Q: A phenylalanine sits on one of the target's strands, with a glutamate and an isoleucine in the loop just beyond. What protein is this, and what binder faces it?

A: The target is peptidase inhibitor I9 from Candidatus Methanoperedens nitroreducens, possibly just one domain of it, and the binder is a nanobody. Every structure and outcome here is computed, with nothing measured in a lab.

Q: These are the sequences, numbered straight along each chain rather than by an antibody scheme.

Target: MSKITEELSKKIEEAERIDPNQKIPVIVTFDPDLDISAIERAGLHIRNKFPEINAVSGTVTASAAKRISEIKGVKIIEYDSRVYAL

Starting binder: QVQLVESGGRLVQTGGSLRLSCAASGDVGRVVFTGWFRQAPGKEREFVAAITRNVGLTYYADSVAGRFTISRDNAKNTVALQMNSLKPEDTAIYYCAATGTDPLDIVVYYWGQGTQVTVSS

Folding the sequences together gives this model.
């Protein structure tokens, strides 16, 4: 899946082994005409919006990340390392 | 706190090219994207181009798509805007901007002081 970055893929695999309900911080980037509600319905709890780059950040389970990657109009899902950049 | 310093703005002829540079310093780990906005006299500041910090996805306003190219050098924390086929309507102050969140997860914009680009007929 070219939409899911390598770092996020590793976080997804770890969550699937250890705790499938674990929330993973992500940034989802999408085409300008995609309705954000589709991403929310697939399981993203949105925390921030970045309208200039058609992106939202928030949290997902491993299964939600996979569902979001299948949405037509989603470009990239990446791990949001900002949560740990202190 | 993220500090941004632009350089490269100058007078050029219509059809010419120009490269702007933006150096970022400080706490860049919370930045989601760095990019360029511009403000022409009598107009509101408008988005020009952006590049995401981690993946390097690029975005352009319709008015510059195909003529401008944004690029990054994460090792030097710099972002550049290559502007080709310049038109008089590209005349503006160009601001480097970085967007992310503060430690309380509130969206913030950091701005440089701006660099003047003037495109003569």
């Amino acid at each position: 899946m070219s939409k899911i970055t390598e770092e996020l893929s590793k976080k997804i695999e770890e969550a699937e082994r250890i705790d499938p309900n674990q929330k993973i911080p992500v940034i989802v980037t999408f085409d300008p005409d995609l309705d954000i509600s589709a991403i929310e319905r697939a399981g993203l709890h949105i925390r921030n919006k970045f309208p200039e780059i058609n992106a939202v950040s928030g949290t997902v389970t491993a299964s939600a990340a996979k569902r979001i990657s299948e949405i037509k109009g989603v470009k990239i899902i990446e791990y949001d390392s900002r949560v740990y950049a202190l | 706190q993220v500090q941004l310093v632009e350089s490269g703005g100058r007078l050029v002829q219509t059809g010419g090219s120009l490269r702007l540079s933006c150096a970022a310093s400080g706490d860049v780990g919370r930045v989601v994207f760095t990019g360029w906005f511009r403000q022409a006299p009598g107009k509101e500041r408008e988005f020009v181009a952006a590049i995401t910090r981690n993946v390097g996805l690029t975005y352009y306003a319709d008015s510059v798509a195909g003529r401008f190219t944004i690029s990054r050098d994460n090792a030097k924390n710099t972002v550049a805007l290559q502007m080709n086929s310049l038109k008089p309507e590209d005349t503006a102050i160009y601001y480097c901007a970085a967007t992310g969140t503060d430690p309380l997860d509130i969206v913030v914009y950091y701005w440089g002081q701006g660099t003047q680009v003037t495109v003569s007929s």

Each candidate mutates the baseline, the best design so far. How does V31I, in CDR1, affect recognition? The valine only grazes target R82.

A: Predicted recognition suffers. Isoleucine also just grazes R82, while binder R30 now rests on target Y84. These contacts don't explain the loss.

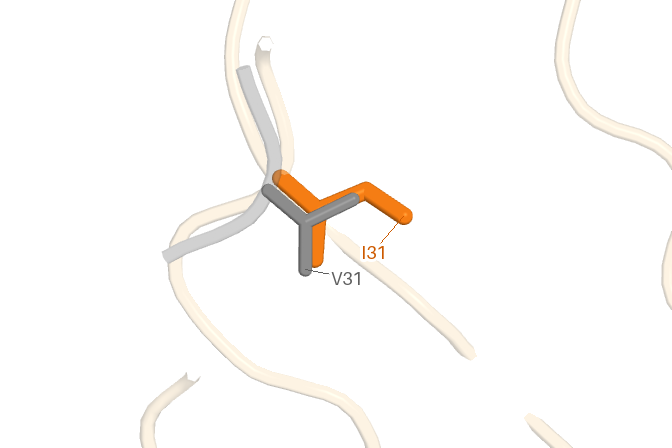
V31I, with no target residue near enough to draw; close-ups show old side chains gray, new ones orange and target residues blue. The close-ups each come from a single predicted structure, whose polar contacts are dashed; some don't hold up in repeat predictions, and the text doesn't count them.

Q: Is V32G/Y109W a gain or a loss? V32 in CDR1 lies against target F50 and R82; Y109 in CDR3 touches and hydrogen-bonds to target E52.

A: A large predicted loss, with no reliable pose. Glycine removes a nonpolar side chain and tryptophan lacks tyrosine's hydroxyl; either could be responsible.

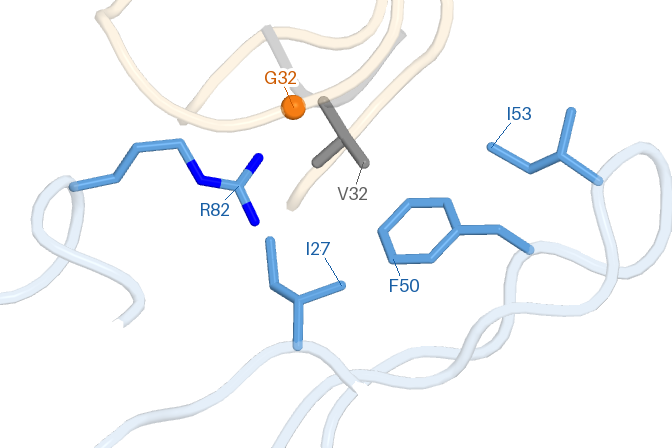
V32G with target I27, F50, I53 and R82.

Q: True or false: F33H costs binding. This CDR1 phenylalanine contacts target F50, E52 and I53.

A: False; predicted binding improves, and F33H enters the baseline. Histidine keeps F50 and I53 but leaves E52. Binder T52 now meets target I53, while binder L57 loses target I76. A smaller, more polar ring may fit better beside the acidic loop.

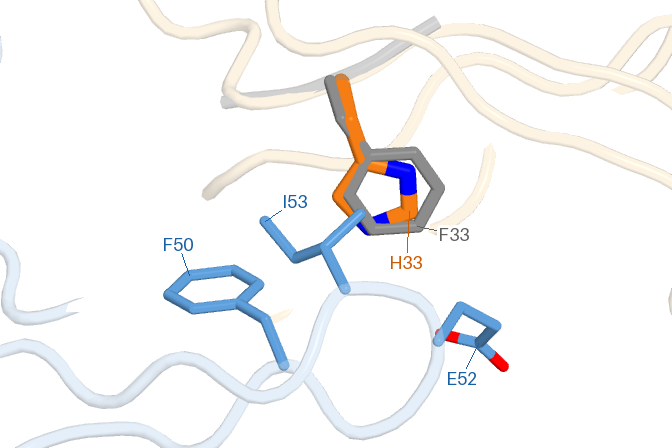
F33H with target F50, E52 and I53.

Q: What does T52E/Y109I do to recognition? Binder T52, in CDR2, touches target I53, and Y109 bonds to target E52.

A: Modelled recognition falls sharply, and the binder's placement is uncertain. A charge beside nonpolar I53 could hurt, as could losing the tyrosine's hydrogen bond.

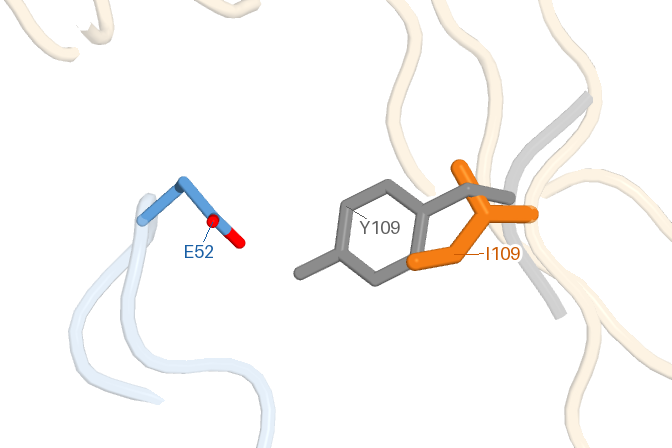
Y109I, laid onto the baseline pose, with target E52.

Q: Gain or loss for D105S/Y109G? D105 in CDR3 forms a salt bridge with target R47 and hydrogen-bonds to N48; Y109 still holds target E52.

A: A heavy predicted loss, without a trustworthy pose. Serine removes the charge and glycine the whole ring, so the blame cannot be divided.

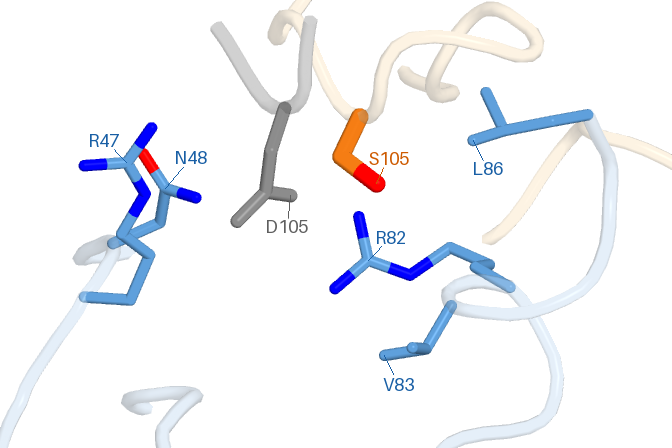
D105S, laid onto the baseline pose, with target R47, N48 and R82.

Q: True or false: L57F, replacing a CDR2 leucine that rests on target T29, weakens binding.

A: True, and the predicted drop is large. The ring lies on target K75 and I76 instead, and binder N54 gains a hydrogen bond to target S81. Phenylalanine may be too bulky for leucine's place, so the new contacts could reflect a displaced loop.

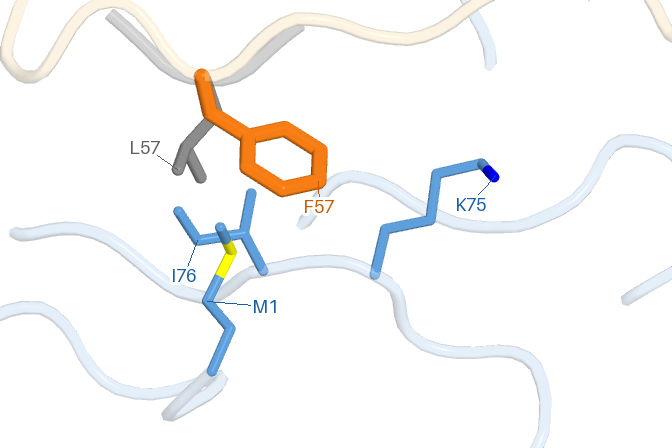
L57F, the old binder laid onto the new pose, with target K75 and I76.

Q: How is recognition affected by T52W, at the binder threonine touching target I53?

A: It is predicted to suffer badly, with no dependable pose. This space probably suits a small residue, which would also fit the result for the candidate carrying T52E.

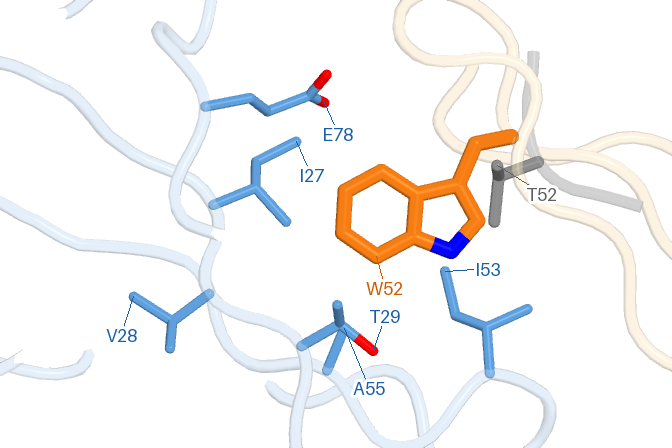
T52W with target I27, T29, I53 and E78.

Q: Is G29Q/V107Q a gain or a loss? G29 in CDR1 skims target R82, and V107 in CDR3 sits against target N48.

A: A predicted loss. Q29 only brushes R82 and A85. Q107 bonds through its backbone to N48, bonds to the backbone of target K49 and touches F50. Binder R30 gains a bond to A85's backbone, while V32 loses a contact it had with target I27. New hydrogen bonds may not repay the cost of shedding water, though neither mutation is isolated.

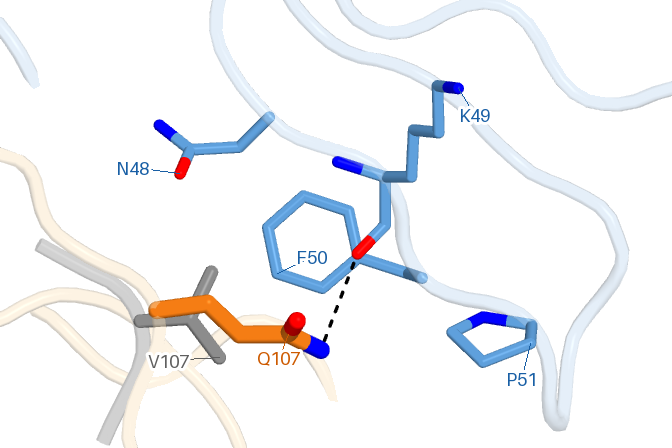
V107Q with target N48, K49, F50 and P51.

Q: True or false: V107T, at that same valine against target N48, costs binding.

A: True; much of the predicted binding goes, and no pose is convincing. Threonine has nearly valine's shape, with a hydroxyl replacing a methyl, so the position probably needs nonpolar character. The glutamine candidate is consistent with that.

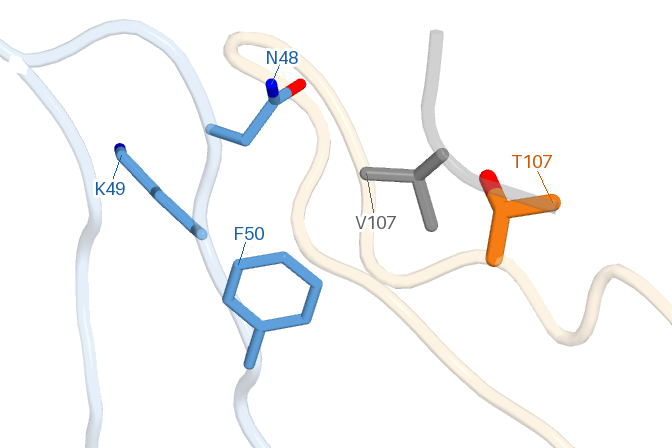
V107T, laid onto the baseline pose, with target N48, K49 and F50.

Q: What happens to recognition with V31I/T99V? V31 now has no stable target contact, and T99 in CDR3 touches target F50.

A: Predicted recognition improves, and both mutations join the baseline. I31 stays clear of the target, V99 keeps F50, and binder V32 loses target I27. Swapping a hydroxyl for a methyl plausibly suits the aromatic ring. V31I alone did worse, but on an earlier baseline, so the credit remains uncertain.

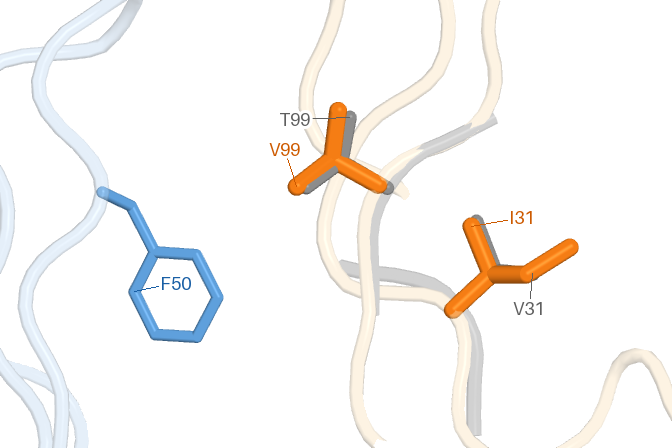
T99V and V31I with target F50.

Q: Gain or loss for D105F? The aspartate pairs with target R47 and hydrogen-bonds to N48 through both backbone and side chain.

A: A predicted loss. The ring lies against R47, the backbone bond to N48 survives, and binder V32 regains target I27. That apparently doesn't make up for the salt bridge and side-chain hydrogen bond.

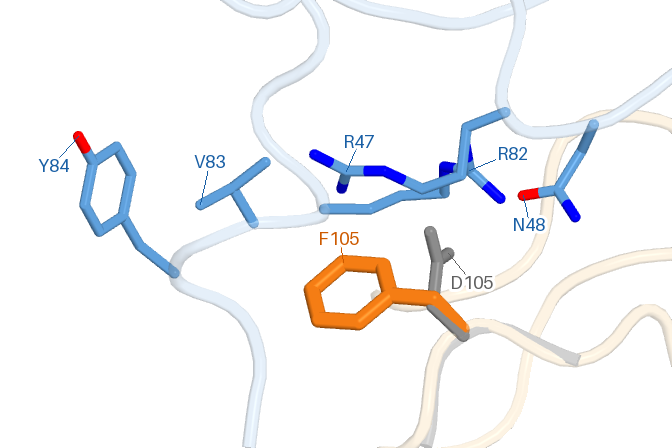
D105F with target R47, N48, R82 and Y84.

Q: True or false: R30F costs binding. This CDR1 arginine sits near another positive charge, target R82.

A: True, by a wide predicted margin. Phenylalanine hardly reaches R82. Removing a like charge might seem helpful, and the contacts leave the drop unexplained. Arginine's bonds to the target backbone in some other models may be a clue.

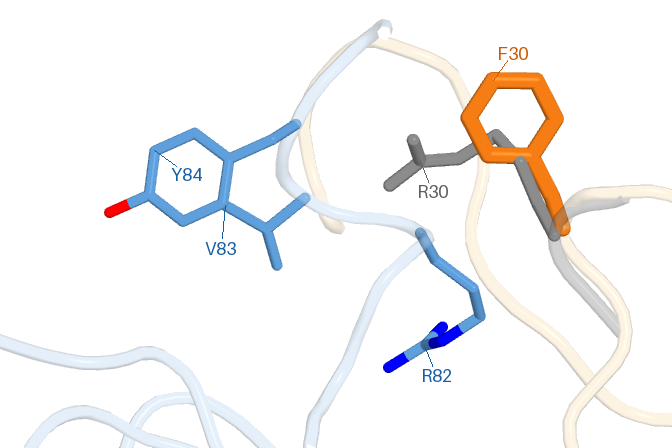
R30F with target R82, V83 and Y84.

Q: How does P103V/Y109E affect recognition? P103 in CDR3 has no lasting target contact, while Y109 bonds to target E52.

A: Modelled recognition deteriorates greatly, leaving the pose unresolved. The new glutamate could repel E52, and losing proline could loosen the loop. All these Y109 replacements fare badly, but each comes with another mutation.

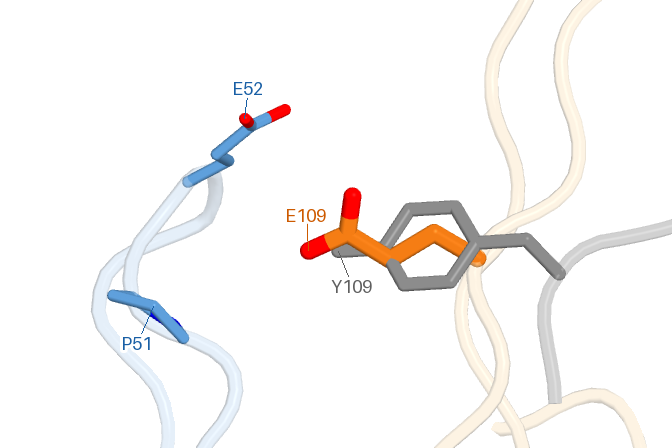
Y109E with target P51 and E52.

Q: Is D105Y a gain or a loss, given the aspartate's links to target R47 and N48?

A: A predicted loss. Tyrosine rests on R47 and keeps the backbone bond to N48, and binder L104 adds a backbone bond to R47. As with phenylalanine, a ring seems a poor substitute for a short acid here.

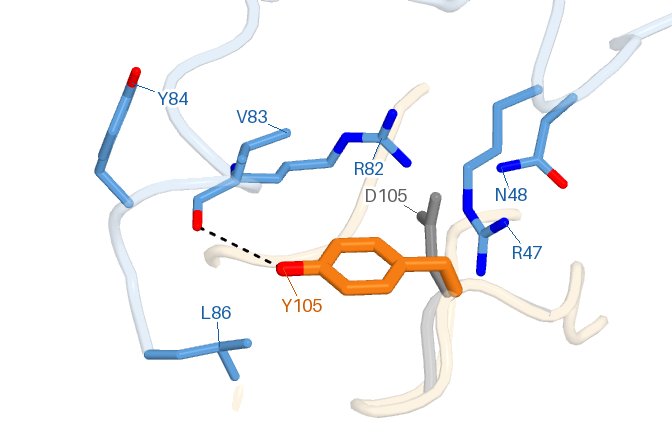
D105Y with target R47, N48, R82 and Y84.

Q: True or false: Y59V costs binding. This CDR2 tyrosine touches target T29 and I53 and hydrogen-bonds to I53's backbone.

A: False; it gains predicted binding and is carried into the baseline. Valine keeps only the packing against I53. A compact nonpolar group may let the surfaces settle together better, though the contacts alone don't show why.

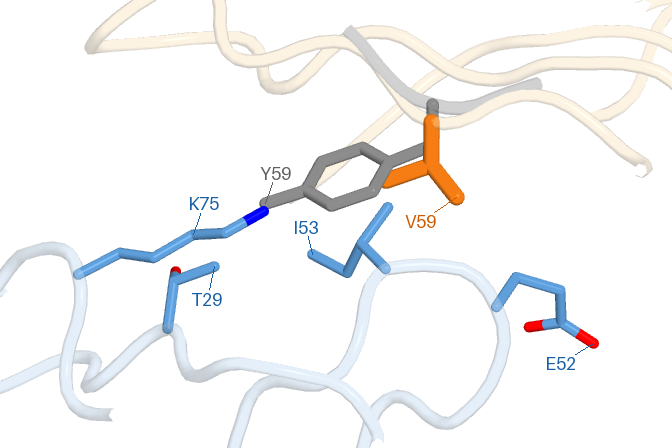
Y59V with target T29, E52, I53 and K75.

Q: What does V32Y/D105S do to recognition? V32 contacts target F50 and R82; in this baseline D105 bonds to N48 without the salt bridge.

A: Predicted recognition is much poorer. The binder shifts, and neither new residue keeps a consistent contact. Binder V55 leaves target E78, and binder T101 loses its bond to R82. Tyrosine may crowd valine's space, but the serine could contribute too.

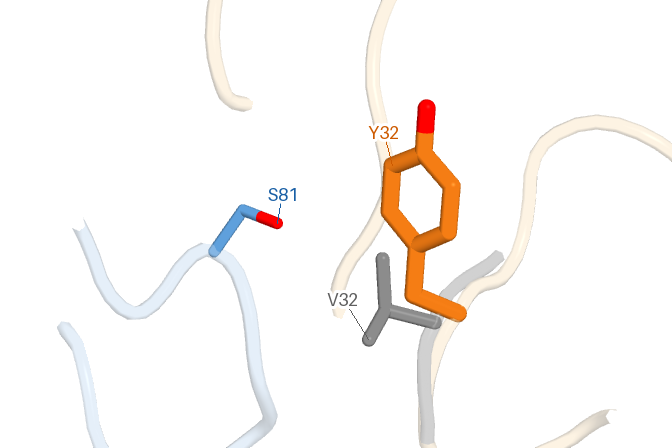
V32Y, the old binder laid onto the new pose, with target S81.

Q: Gain or loss for I31M, where the isoleucine makes no regular target contact?

A: Neither; the prediction is a wash, so I31 stays. Methionine just brushes target R82, and binder R30 gains a backbone bond to it. Position 31 seems peripheral to the interface.

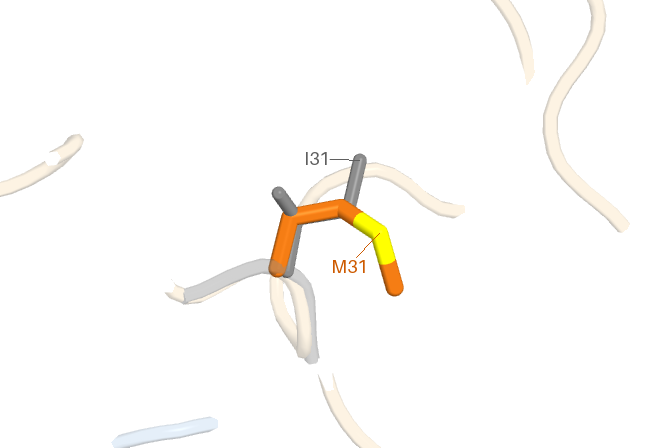
I31M, with no target residue near enough to draw.

Q: True or false: V59I/G100T costs binding. V59 touches target I53, and G100 in CDR3 grazes target F50 and R82.

A: True; predicted binding falls steeply. I59 keeps I53, T100 makes no persistent contact, and binder T101 and V107 now touch F50. Replacing glycine may reshape CDR3, although the larger residue at 59 cannot be ruled out.

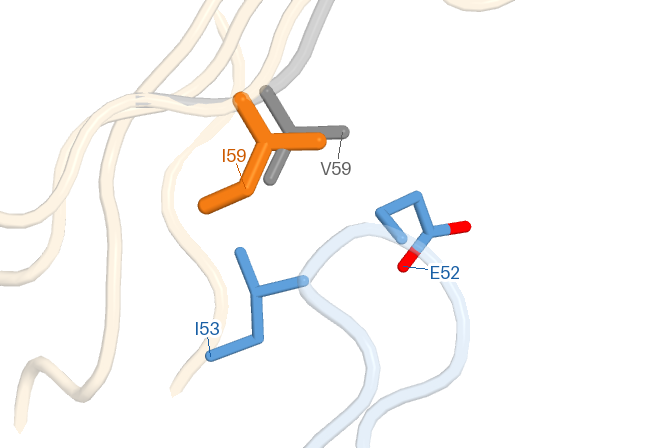
V59I with target E52 and I53.

Q: How does G29Y, at the glycine skimming target R82, change recognition?

A: Predicted recognition looks essentially the same, and the baseline stands. Tyrosine only grazes R82 and A85, and binder V107 adds a contact with F50. There seems to be room at this edge, but little to grip.

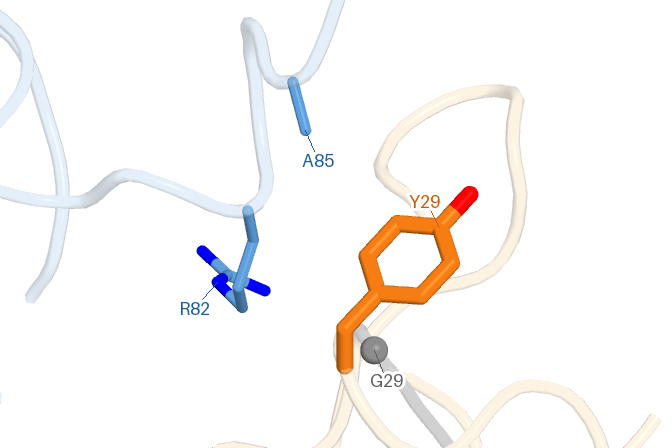
G29Y with target R82 and A85.

Q: Which design is best overall?

A: The one carrying V31I/F33H/Y59V/T99V. It has a confidently modelled interface and far better predicted binding than the start.

Final binder: QVQLVESGGRLVQTGGSLRLSCAASGDVGRIVHTGWFRQAPGKEREFVAAITRNVGLTVYADSVAGRFTISRDNAKNTVALQMNSLKPEDTAIYYCAAVGTDPLDIVVYYWGQGTQVTVSS

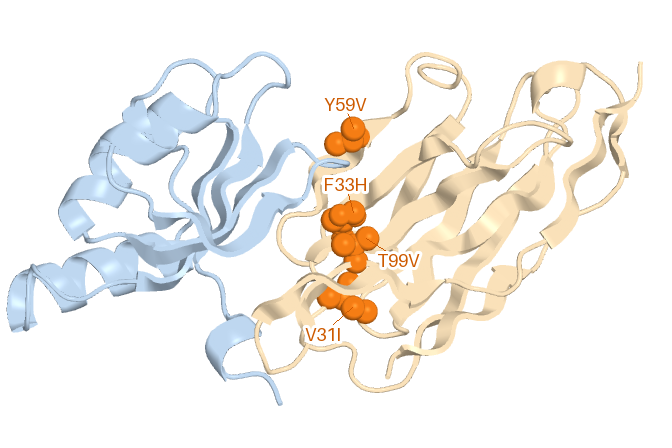
The final complex, target pale blue and binder pale orange, with side chains that differ from the start as orange spheres.

Q: What does this target want from a binder?

A: The predictions favor compact side chains around target F50 and I53. Binder V32, H33 and V99 surround F50, while H33, T52 and V59 meet I53. Beside them, leucine at 57 suits target T29, and nonpolar valine at 107 suits target N48.

They also favor keeping the polar partners: binder D105 for target N48 and sometimes R47, and R30 near target R82 and A85. Y109 probably matters for target E52, which framework F37 and F47 also touch. Binder N54 and T101 bond to target E78 and R82, though their importance is untested.

The predictions argue against large rings at binder positions 30, 52, 57 and 105 and a hydroxyl at 107, and less certainly against replacing V32 or G100. Positions 29 and 31 offer little. Extra contacts alone are a poor guide, since the modelled gains here come with smaller or similarly sized side chains at the interface.